# A nanobody on a helix and strand of 3-deoxy-manno-octulosonate cytidylyltransferase

The surface this nanobody covers on bacterial 3-deoxy-manno-octulosonate cytidylyltransferase is made of an exposed helix, the strand beside it and the end of a second helix. Isoleucines and a methionine give it a greasy centre, with polar and charged side chains around them. Every structure and outcome described here comes from computation, and none has been measured.

Target sequence: MKITGVIPARWGSSRFPGKPLVMIDSKTMIRRVYDQAKKSKLITNVIVATDDIRIANEIINSGGEAVMTSSEHNTGTDRISEAIKKIGNKAGEIIVNIQGDEPFINPKTIDIAIKELIKNKDAVVSTPVKKISNEKEILNENIVKVAKDEKGYALYFSRSVIPFNRSKKKINYYKHIGLYVYRKNFLSKFVKMKQSENEIAESLEQLRILDNGYKIKTVVIKEESISIDTPADLKKIKKK

Starting nanobody: EVQLVESGGGLVQAGGSLRLSCVASGISLRDNLLAWYRQPPGNERDWVATIYEDRTMYADSVKGRFTVSRDNAKNTLYLQMNSLEPEDTATYYCWDGNTLIWGQGTLVTVSS

A model of the two together, with the target as the first chain:
């Protein structure tokens, strides 16, 4: 079974232009994400999908594979869909969307998410979640909360606190980890779907999936990696 | 069938020039991300040059001596190699980023 990891990376960002090429010790951020993805036991090939030759060349000159995509994409998911179309039959039946700003993503998290989609044939997407241990994260609108059913399927994603705890008992809250595993055939449908009202209201792309009656299977993980969104976030990586 | 075929390699003395060609069949190279690599004897494959649309990038070791170009009408990628040095001895490969395929390689030997 062919399984393709795709790392979307664009040059432009109001917060951090050229972010994929920032140095983290002796390697660029994008190269670190690429190297972590290559350590997956289940991914059969990894490509970087980018709008900028400087990012593409960083991967190419280090021995990796990159695909040029339009600079006009609004989302990483649209960029990935274009890349998959361009490479044709080299694309796997399963597509892994790996965020380009997690230089220390754990390959085991990638493999667990892939296994979860393969095992659950009625799901079109799998994605990790993590139990929230820091109560400040529950109230943080930049941390996406996930309500899931007893079989682990996502019921809703929200920047609000979900579920509402009326019981006065201690309950578990789960946060979404932004790694997605798609069936290739669903990915091509997904990018053609119109944005849903909940997707727009929450600014959460995955809600389009649920709002169209498709299932997302979650998998609980124990560890997460640091995302780099702004130059200030580099200070979180004191000795890596 | 999709193929990239390199040609123009050979034996040349130091200080000489060669022009490598990579002809594509079964696909169009128009506006693709294209690159040249080389593999010195007994060593790993090294990046040489990249072209995308009208923008080019070069490895430091060849900058100023090599020029990558493309002829969309002939569906051909070129590498003009000037001021060749013995260290440029390698098998040279072209690569297409749209299809992720490689050519078979063409050998360049630079004698001292």
């Amino acid at each position: 079974m062919k399984i393709t990891g795709v790392i979307p990376a664009r040059w432009g960002s109001s917060r951090f232009p050229g972010k994929p090429l920032v140095m983290i010790d002796s390697k660029t951020m994008i190269r670190r994400v690429y190297d972590q993805a290559k350590k997956s036991k289940l991914i059969t090939n990894v490509i970087v999908a980018t709008d900028d030759i400087r990012i593409a060349n960083e991967i190419i000159n280090s021995g990796g594979e990159a695909v040029m995509t339009s600079s006009e994409h609004n989302t990483g998911t649209d960029r990935i869909s274009e890349a998959i179309k361009k490479i044709g039959n080299k694309a796997g039946e399963i597509i892994v969307n790996i965020q380009g700003d997690e230089p220390f993503i754990n390959p085991k998290t990638i493999d667990i998410a892939i296994k979860e989609l393969i095992k659950n044939k009625d799901a079109v997407v799998s994605t990790p979640v993590k139990k929230i241990s820091n109560e400040k994260e529950i109230l943080n609108e930049n941390i996406v909360k996930v309500a899931k059913d007893e079989k682990g399927y996502a019921l809703y994603f929200s920047r609000s606190v979900i579920p509402f705890n009326r019981s006065k008992k201690k309950i578990n809250y789960y946060k979404h980890i932004g790694l997605y595993v798609y069936r290739k055939n669903f990915l091509s449908k997904f990018v053609k779907m119109k944005q849903s009202e909940n997707e727009i209201a929450e600014s959460l792309e995955q809600l389009r999936i649920l709002d169209n009656g498709y299932k997302i299977k979650t998998v609980v993980i124990k560890e997460e990696s640091i995302s780099i969104d702004t130059p200030a976030d580099l200070k979180k990586i004191k000795k890596k | 069938e999709v193929q990239l075929v390199e040609s123009g390699g050979g034996l040349v003395q130091a200080g000489g020039s060669l022009r490598l060609s990579c002809v594509a069949s079964g696909i169009s190279l128009r506006d693709n991300l294209l690159a040249w690599y080389r593999q010195p004897p007994g060593n790993e494959r090294d990046w040489v040059a990249t072209i995308y649309e009208d923008r080019t990038m070069y490895a430091d070791s060849v900058k100023g001596r090599f020029t990558v170009s493309r002829d969309n009408a002939k569906n051909t990628l070129y590498l003009q190699m000037n001021s060749l040095e013995p260290e440029d001895t390698a098998t040279y490969y072209c690569w297409d980023g749209n299809t992720l395929i490689w050519g078979q390689g063409t050998l360049v030997t630079v004698s001292s």

Residues are numbered sequentially along each chain, without an antibody numbering scheme. In the starting model, the binder's CDR2 residues T50, Y52, R55 and M57 gather around I53 on the target's first helix. Further along that helix, target I60 meets binder L33, Y37, W47 and W95. The target strand presents E65 and M68, and binder L100 in CDR3 reaches across to target I87 and K90. Each mutant is built on the running best, which at first is the starting nanobody.

## CDR2 and the target's I53

As far as binding the target goes, M57→F is predicted to be highly beneficial. The old methionine and the new phenylalanine both lie against target I53 and N57, so this CDR2 position keeps its partners. The gain plausibly comes from a broad, rigid ring covering the helix better than a flexible chain does. This mutant becomes the running best.

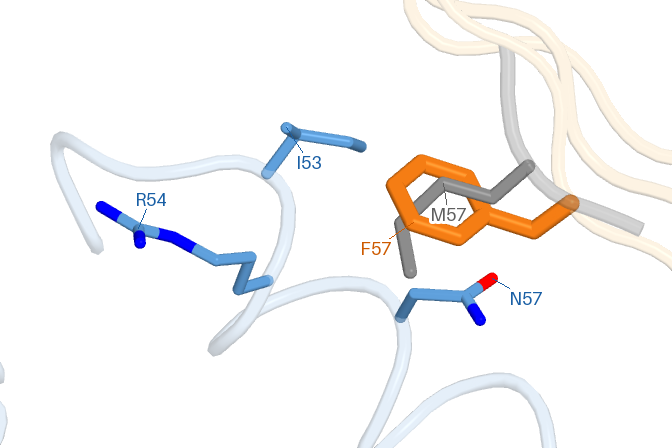
Binder M57→F beside target I53, R54 and N57, with the old side chain gray, the new one orange and target residues blue. These views use one predicted model apiece and draw its polar contacts as dashes; the discussion ignores those that don't recur across predictions.

With Y52→W and T99→L together, interaction with the target is expected to be disfavoured. Tryptophan keeps the tyrosine's contacts with target I53 and M68. In CDR3, threonine 99 grazes target K86, I87 and K90, while leucine grazes only the lysines. The larger ring may fit less comfortably, but either change could be responsible, and neither is kept.

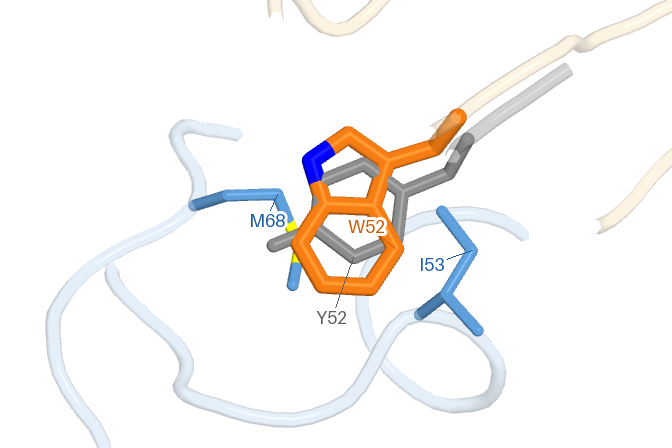
Binder Y52→W beside target I53 and M68.

## Around the target's I60 and M68

The binder with A35→L is a much weaker predicted hit than the running best. Alanine 35, in CDR1, only brushes target I60, and with leucine there the binder cannot be placed reliably on the target. A light contact need not mean spare room: leucine probably crowds a space suited to a methyl group. Alanine stays.

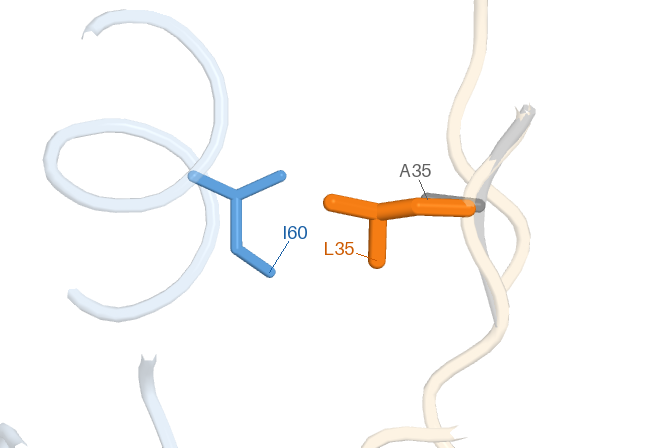
Binder A35→L near target I60, with the mutant laid onto the earlier design's pose.

Next is Y52→F, and predicted affinity for the target is roughly maintained. Phenylalanine rests on target I53 and M68 as tyrosine does, suggesting that the ring matters more than its hydroxyl. Elsewhere, binder Y37 loses its hydrogen bond to the backbone of target I60, at no evident net cost. The running best keeps tyrosine.

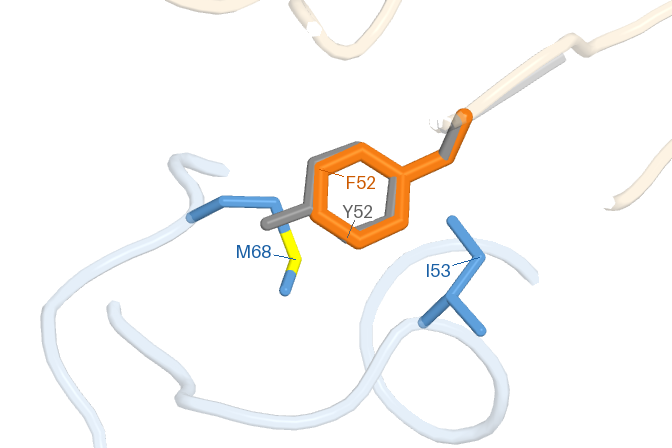
Binder Y52→F with target I53 and M68.

Set against the running best, the W95→I mutant shows far inferior computed binding. This CDR3 tryptophan lies against target I60, and its replacement leaves no dependable model of the complex. Isoleucine is also hydrophobic, but its short, branched shape presumably cannot fill the space of a flat indole. The change is dropped.

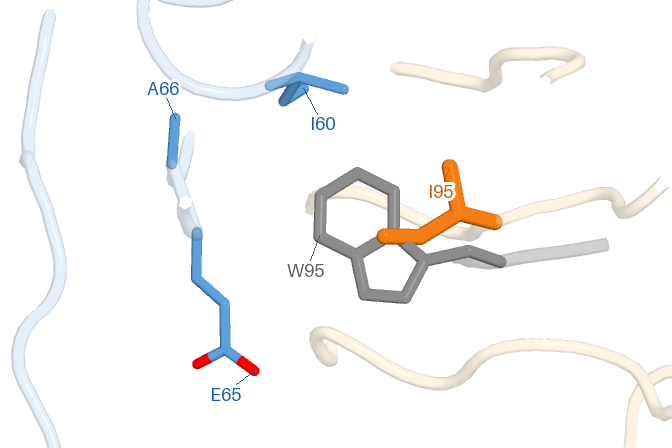
Binder W95→I with target I60, E65 and A66.

## The CDR2 and CDR3 margins

For R55→T with I101→L, the predicted effect on binding is favourable. In the running best, arginine 55 only skims target I53, as does the threonine replacing it. In CDR3, residue 101 likewise stays in faint contact with target K90. These contacts do not explain the gain, and neither change can be credited alone. Both join F57 in the new running best.

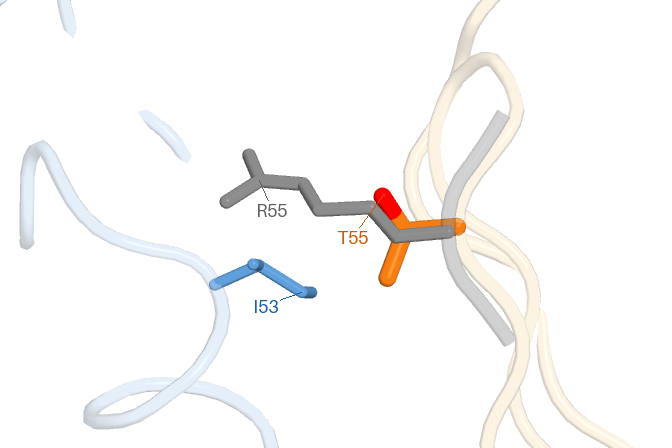
Binder R55→T beside target I53.

For binding the target, Y52→R with N98→V is predicted to be severely detrimental. Beforehand, the tyrosine covers target I53 and M68, and the CDR3 asparagine brushes target K86 and I87. Afterwards, no trustworthy binding arrangement emerges. Putting a charge against two hydrophobic side chains is a likely cause, although the valine may contribute. Both changes are discarded.

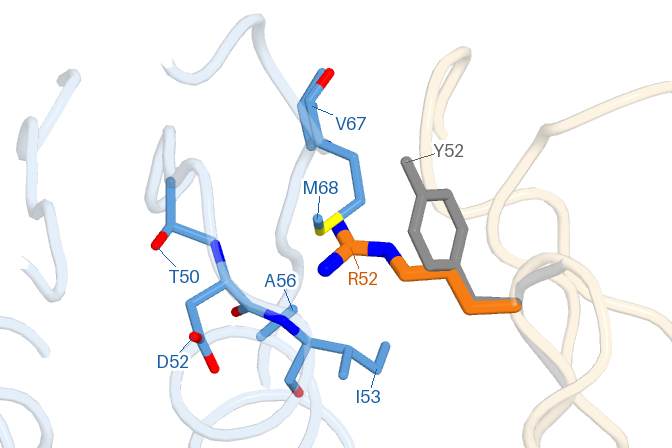
Binder Y52→R laid onto the earlier design's pose, with target T50, D52, I53, A56, V67 and M68.

Under the N98→Q change, interaction with the target is expected to be disfavoured. Glutamine keeps the amide, adds a methylene and makes the same glancing contacts with target K86 and I87. Away from this site, binder framework residue W47 loses contact with target I60, so the longer side chain may shift how the binder sits. Asparagine is retained.

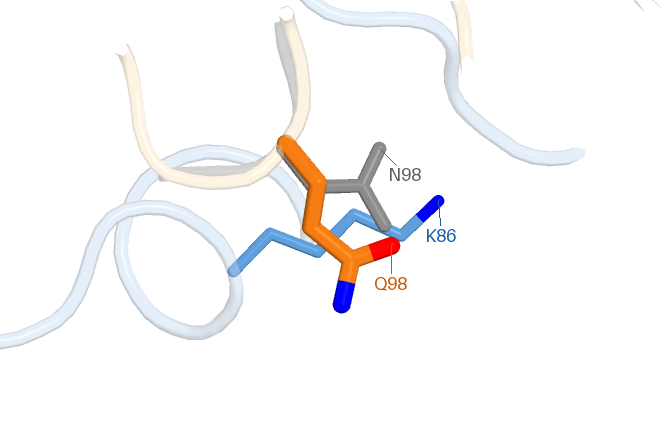
Binder N98→Q beside target K86.

## The target strand and its neighbouring helices

The binder with T99→S and L100→F is a far weaker predicted hit than the running best. Leucine 100 nestles among target E65, I87 and K90, and phenylalanine additionally reaches target I47 and V67. Serine 99 keeps only a faint contact with target K90.

Elsewhere, binder F57 gains target R54, but binder W47 parts from target I60 and binder W95 no longer lies against target E65. The bulkier ring may be levering the binder out of place, though the serine's share is unknown. New contacts in one spot can come with a poorer fit overall. Neither change is kept.

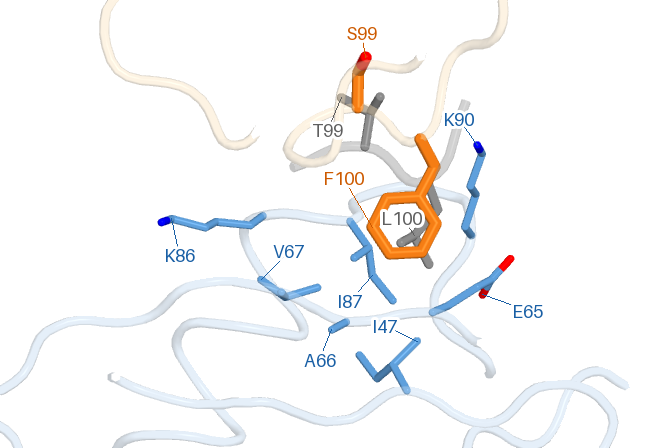
Binder L100→F and T99→S with target I47, E65, A66, V67, K86, I87 and K90.

With L33→I and F57→L, predicted affinity worsens sharply. In CDR1, isoleucine keeps the leucine's contacts with target I60 and M68 and adds target I53. Leucine 57 still meets target I53 and N57, but without an aromatic face. Losing that ring would fit the earlier gain from M57→F, yet branching closer to the backbone at binder position 33 could also hurt. The running best stands.

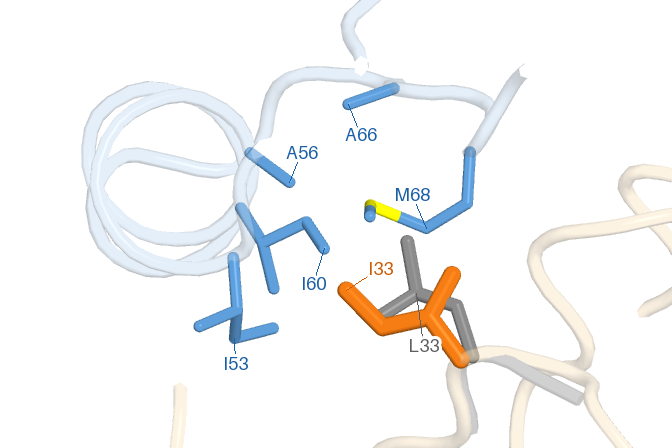
Binder L33→I among target I53, A56, I60, A66 and M68.

The mutant carrying T55→V and L100→F is set against the running best, and its modelled binding is far inferior. Valine, like threonine, hardly reaches target I53. Phenylalanine 100 adds target I47, A66 and V67 to the leucine's partners, and again binder W47 and W95 lose their close fit with target I60 and E65, respectively. The same losses in both mutants point towards L100→F, although it is never tested alone. Both changes are dropped.

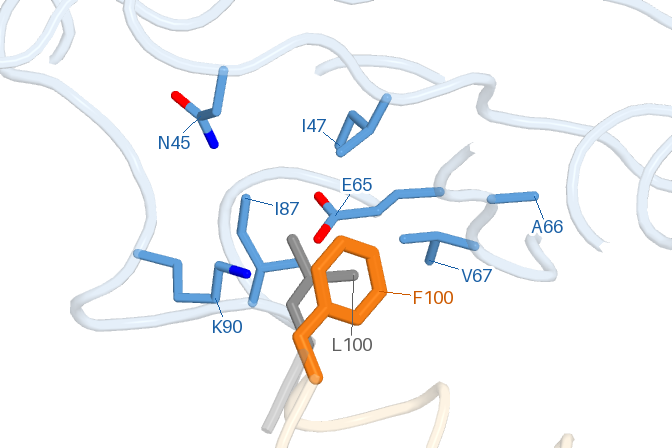
Binder L100→F with target N45, I47, E65, A66, V67, I87 and K90.

## CDR2 along the first helix

Y52→F, now made on the binder carrying T55 and L101, has essentially no effect on predicted binding. Either ring contacts target I53 and M68, and this time no hydrogen bond is lost elsewhere. The hydroxyl again looks dispensable, but removing it brings no gain, so tyrosine stays.

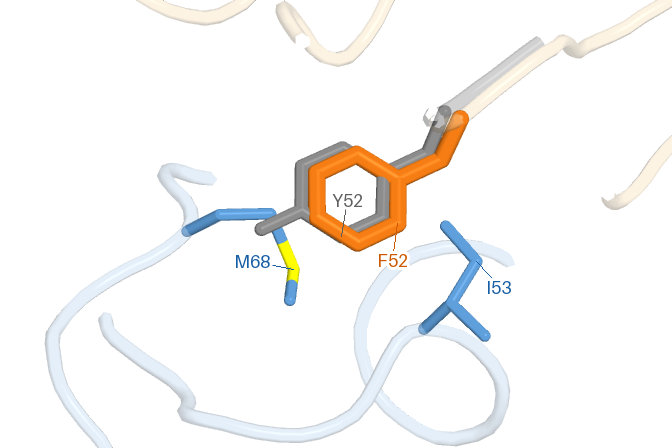
Binder Y52→F beside target I53 and M68.

As far as binding goes, T50→V is predicted to be strongly detrimental. This CDR2 threonine forms a hydrogen bond with target N57, whereas the valine mutant has no well-defined position on the target. Valine is nearly the same shape but has a methyl in place of the hydroxyl, which suggests that the hydrogen bond matters. Threonine is kept.

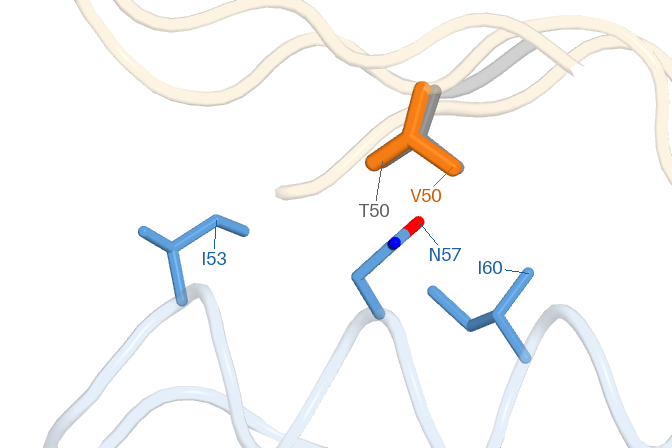
Binder T50→V with target I53, N57 and I60.

Under F57→E, interaction with the target is expected to be heavily disfavoured. The ring that covers target I53 and N57 is gone, and no reliable complex is modelled. Glutamate offers less hydrophobic surface, and shielding its charge from water beside an isoleucine is probably costly. Phenylalanine remains.

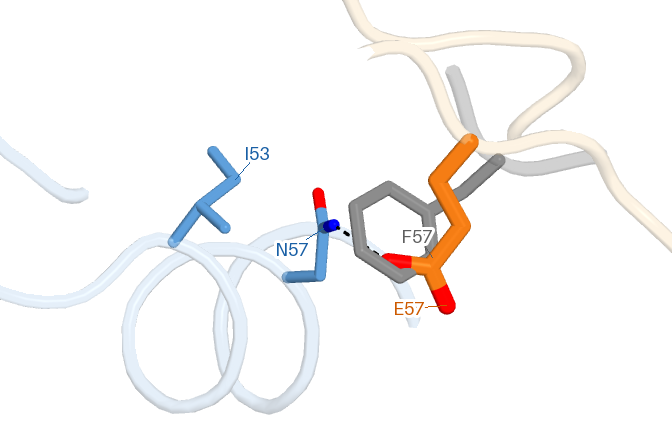
Binder F57→E beside target I53 and N57.

## The leucines of CDR3 and CDR1

The binder with E53→K and L100→D is a much weaker predicted hit than the running best. Binder E53, in CDR2, has no steady partner on the target, while binder L100 sits against target E65, I87 and K90. The mutant's placement is too uncertain to read contacts from. Aspartate would remove hydrophobic cover and bring a negative charge near target E65, making it the likelier cause, though the charge reversal in CDR2 cannot be excluded. Neither is carried forward.

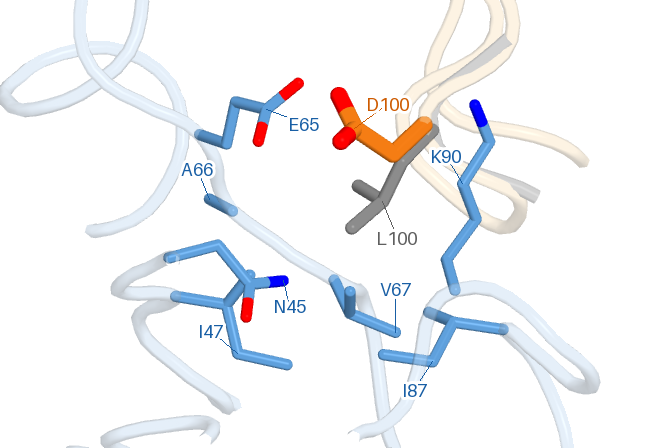
Binder L100→D laid onto the earlier design's pose, with target N45, I47, E65, A66, V67, I87 and K90.

With L33→G and N98→S, computed affinity for the target worsens greatly. Leucine 33 bridges target I60 and M68, asparagine 98 lightly meets target K86 and I87, and the mutant settles into no convincing arrangement. Glycine probably leaves a hollow and loosens the backbone, but the serine may also cost something, since glutamine at that position is unfavourable too. Both changes are discarded.

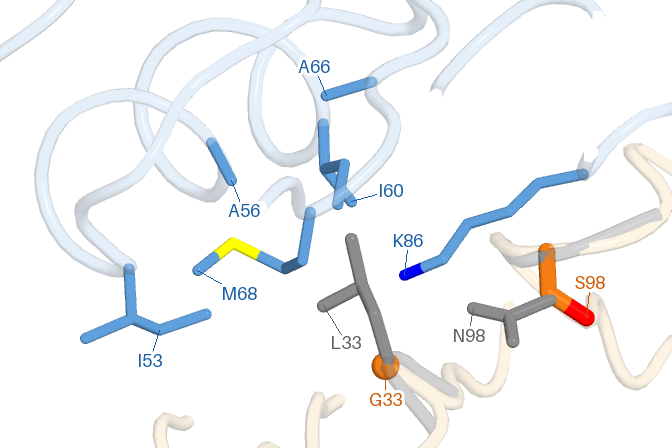
Binder L33→G and N98→S laid onto the earlier design's pose, with target I53, A56, I60, A66, M68 and K86.

## The whole interface

The best design overall carries M57→F, R55→T and I101→L. It is predicted to bind far better than the starting nanobody, with moderate confidence in the modelled interface.

Final nanobody: EVQLVESGGGLVQAGGSLRLSCVASGISLRDNLLAWYRQPPGNERDWVATIYEDTTFYADSVKGRFTVSRDNAKNTLYLQMNSLEPEDTATYYCWDGNTLLWGQGTLVTVSS

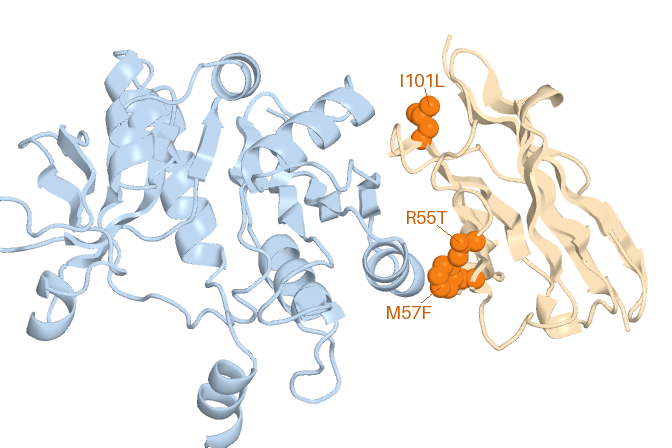
The final complex, with the target pale blue, the binder pale orange and the side chains that differ from the start shown as orange spheres.

The predictions favour a binder that covers target I53, I60 and M68 with closely fitted hydrophobic side chains. Around target I53, that means phenylalanine at binder position 57 and tyrosine or phenylalanine at 52, with the hydroxyl of binder T50 bonding to target N57. Around target I60, they favour a large W95 and a small A35 on the binder, alongside its L33, W47 and backbone-bonding Y37. In the final model, binder W95 also hydrogen-bonds to target E65, and a leucine at binder position 100 suits the patch formed by target E65, I87 and K90. At the margins, binder T55 and L101 are favoured as a pair, and asparagine is preferred to glutamine at 98.

The predictions argue against adding bulk at binder position 35, shrinking 95, removing the hydroxyl at 50 or placing an acid at 57. On the less direct evidence of paired changes, they also discourage tryptophan or arginine at 52, phenylalanine or aspartate at 100, and glycine at 33.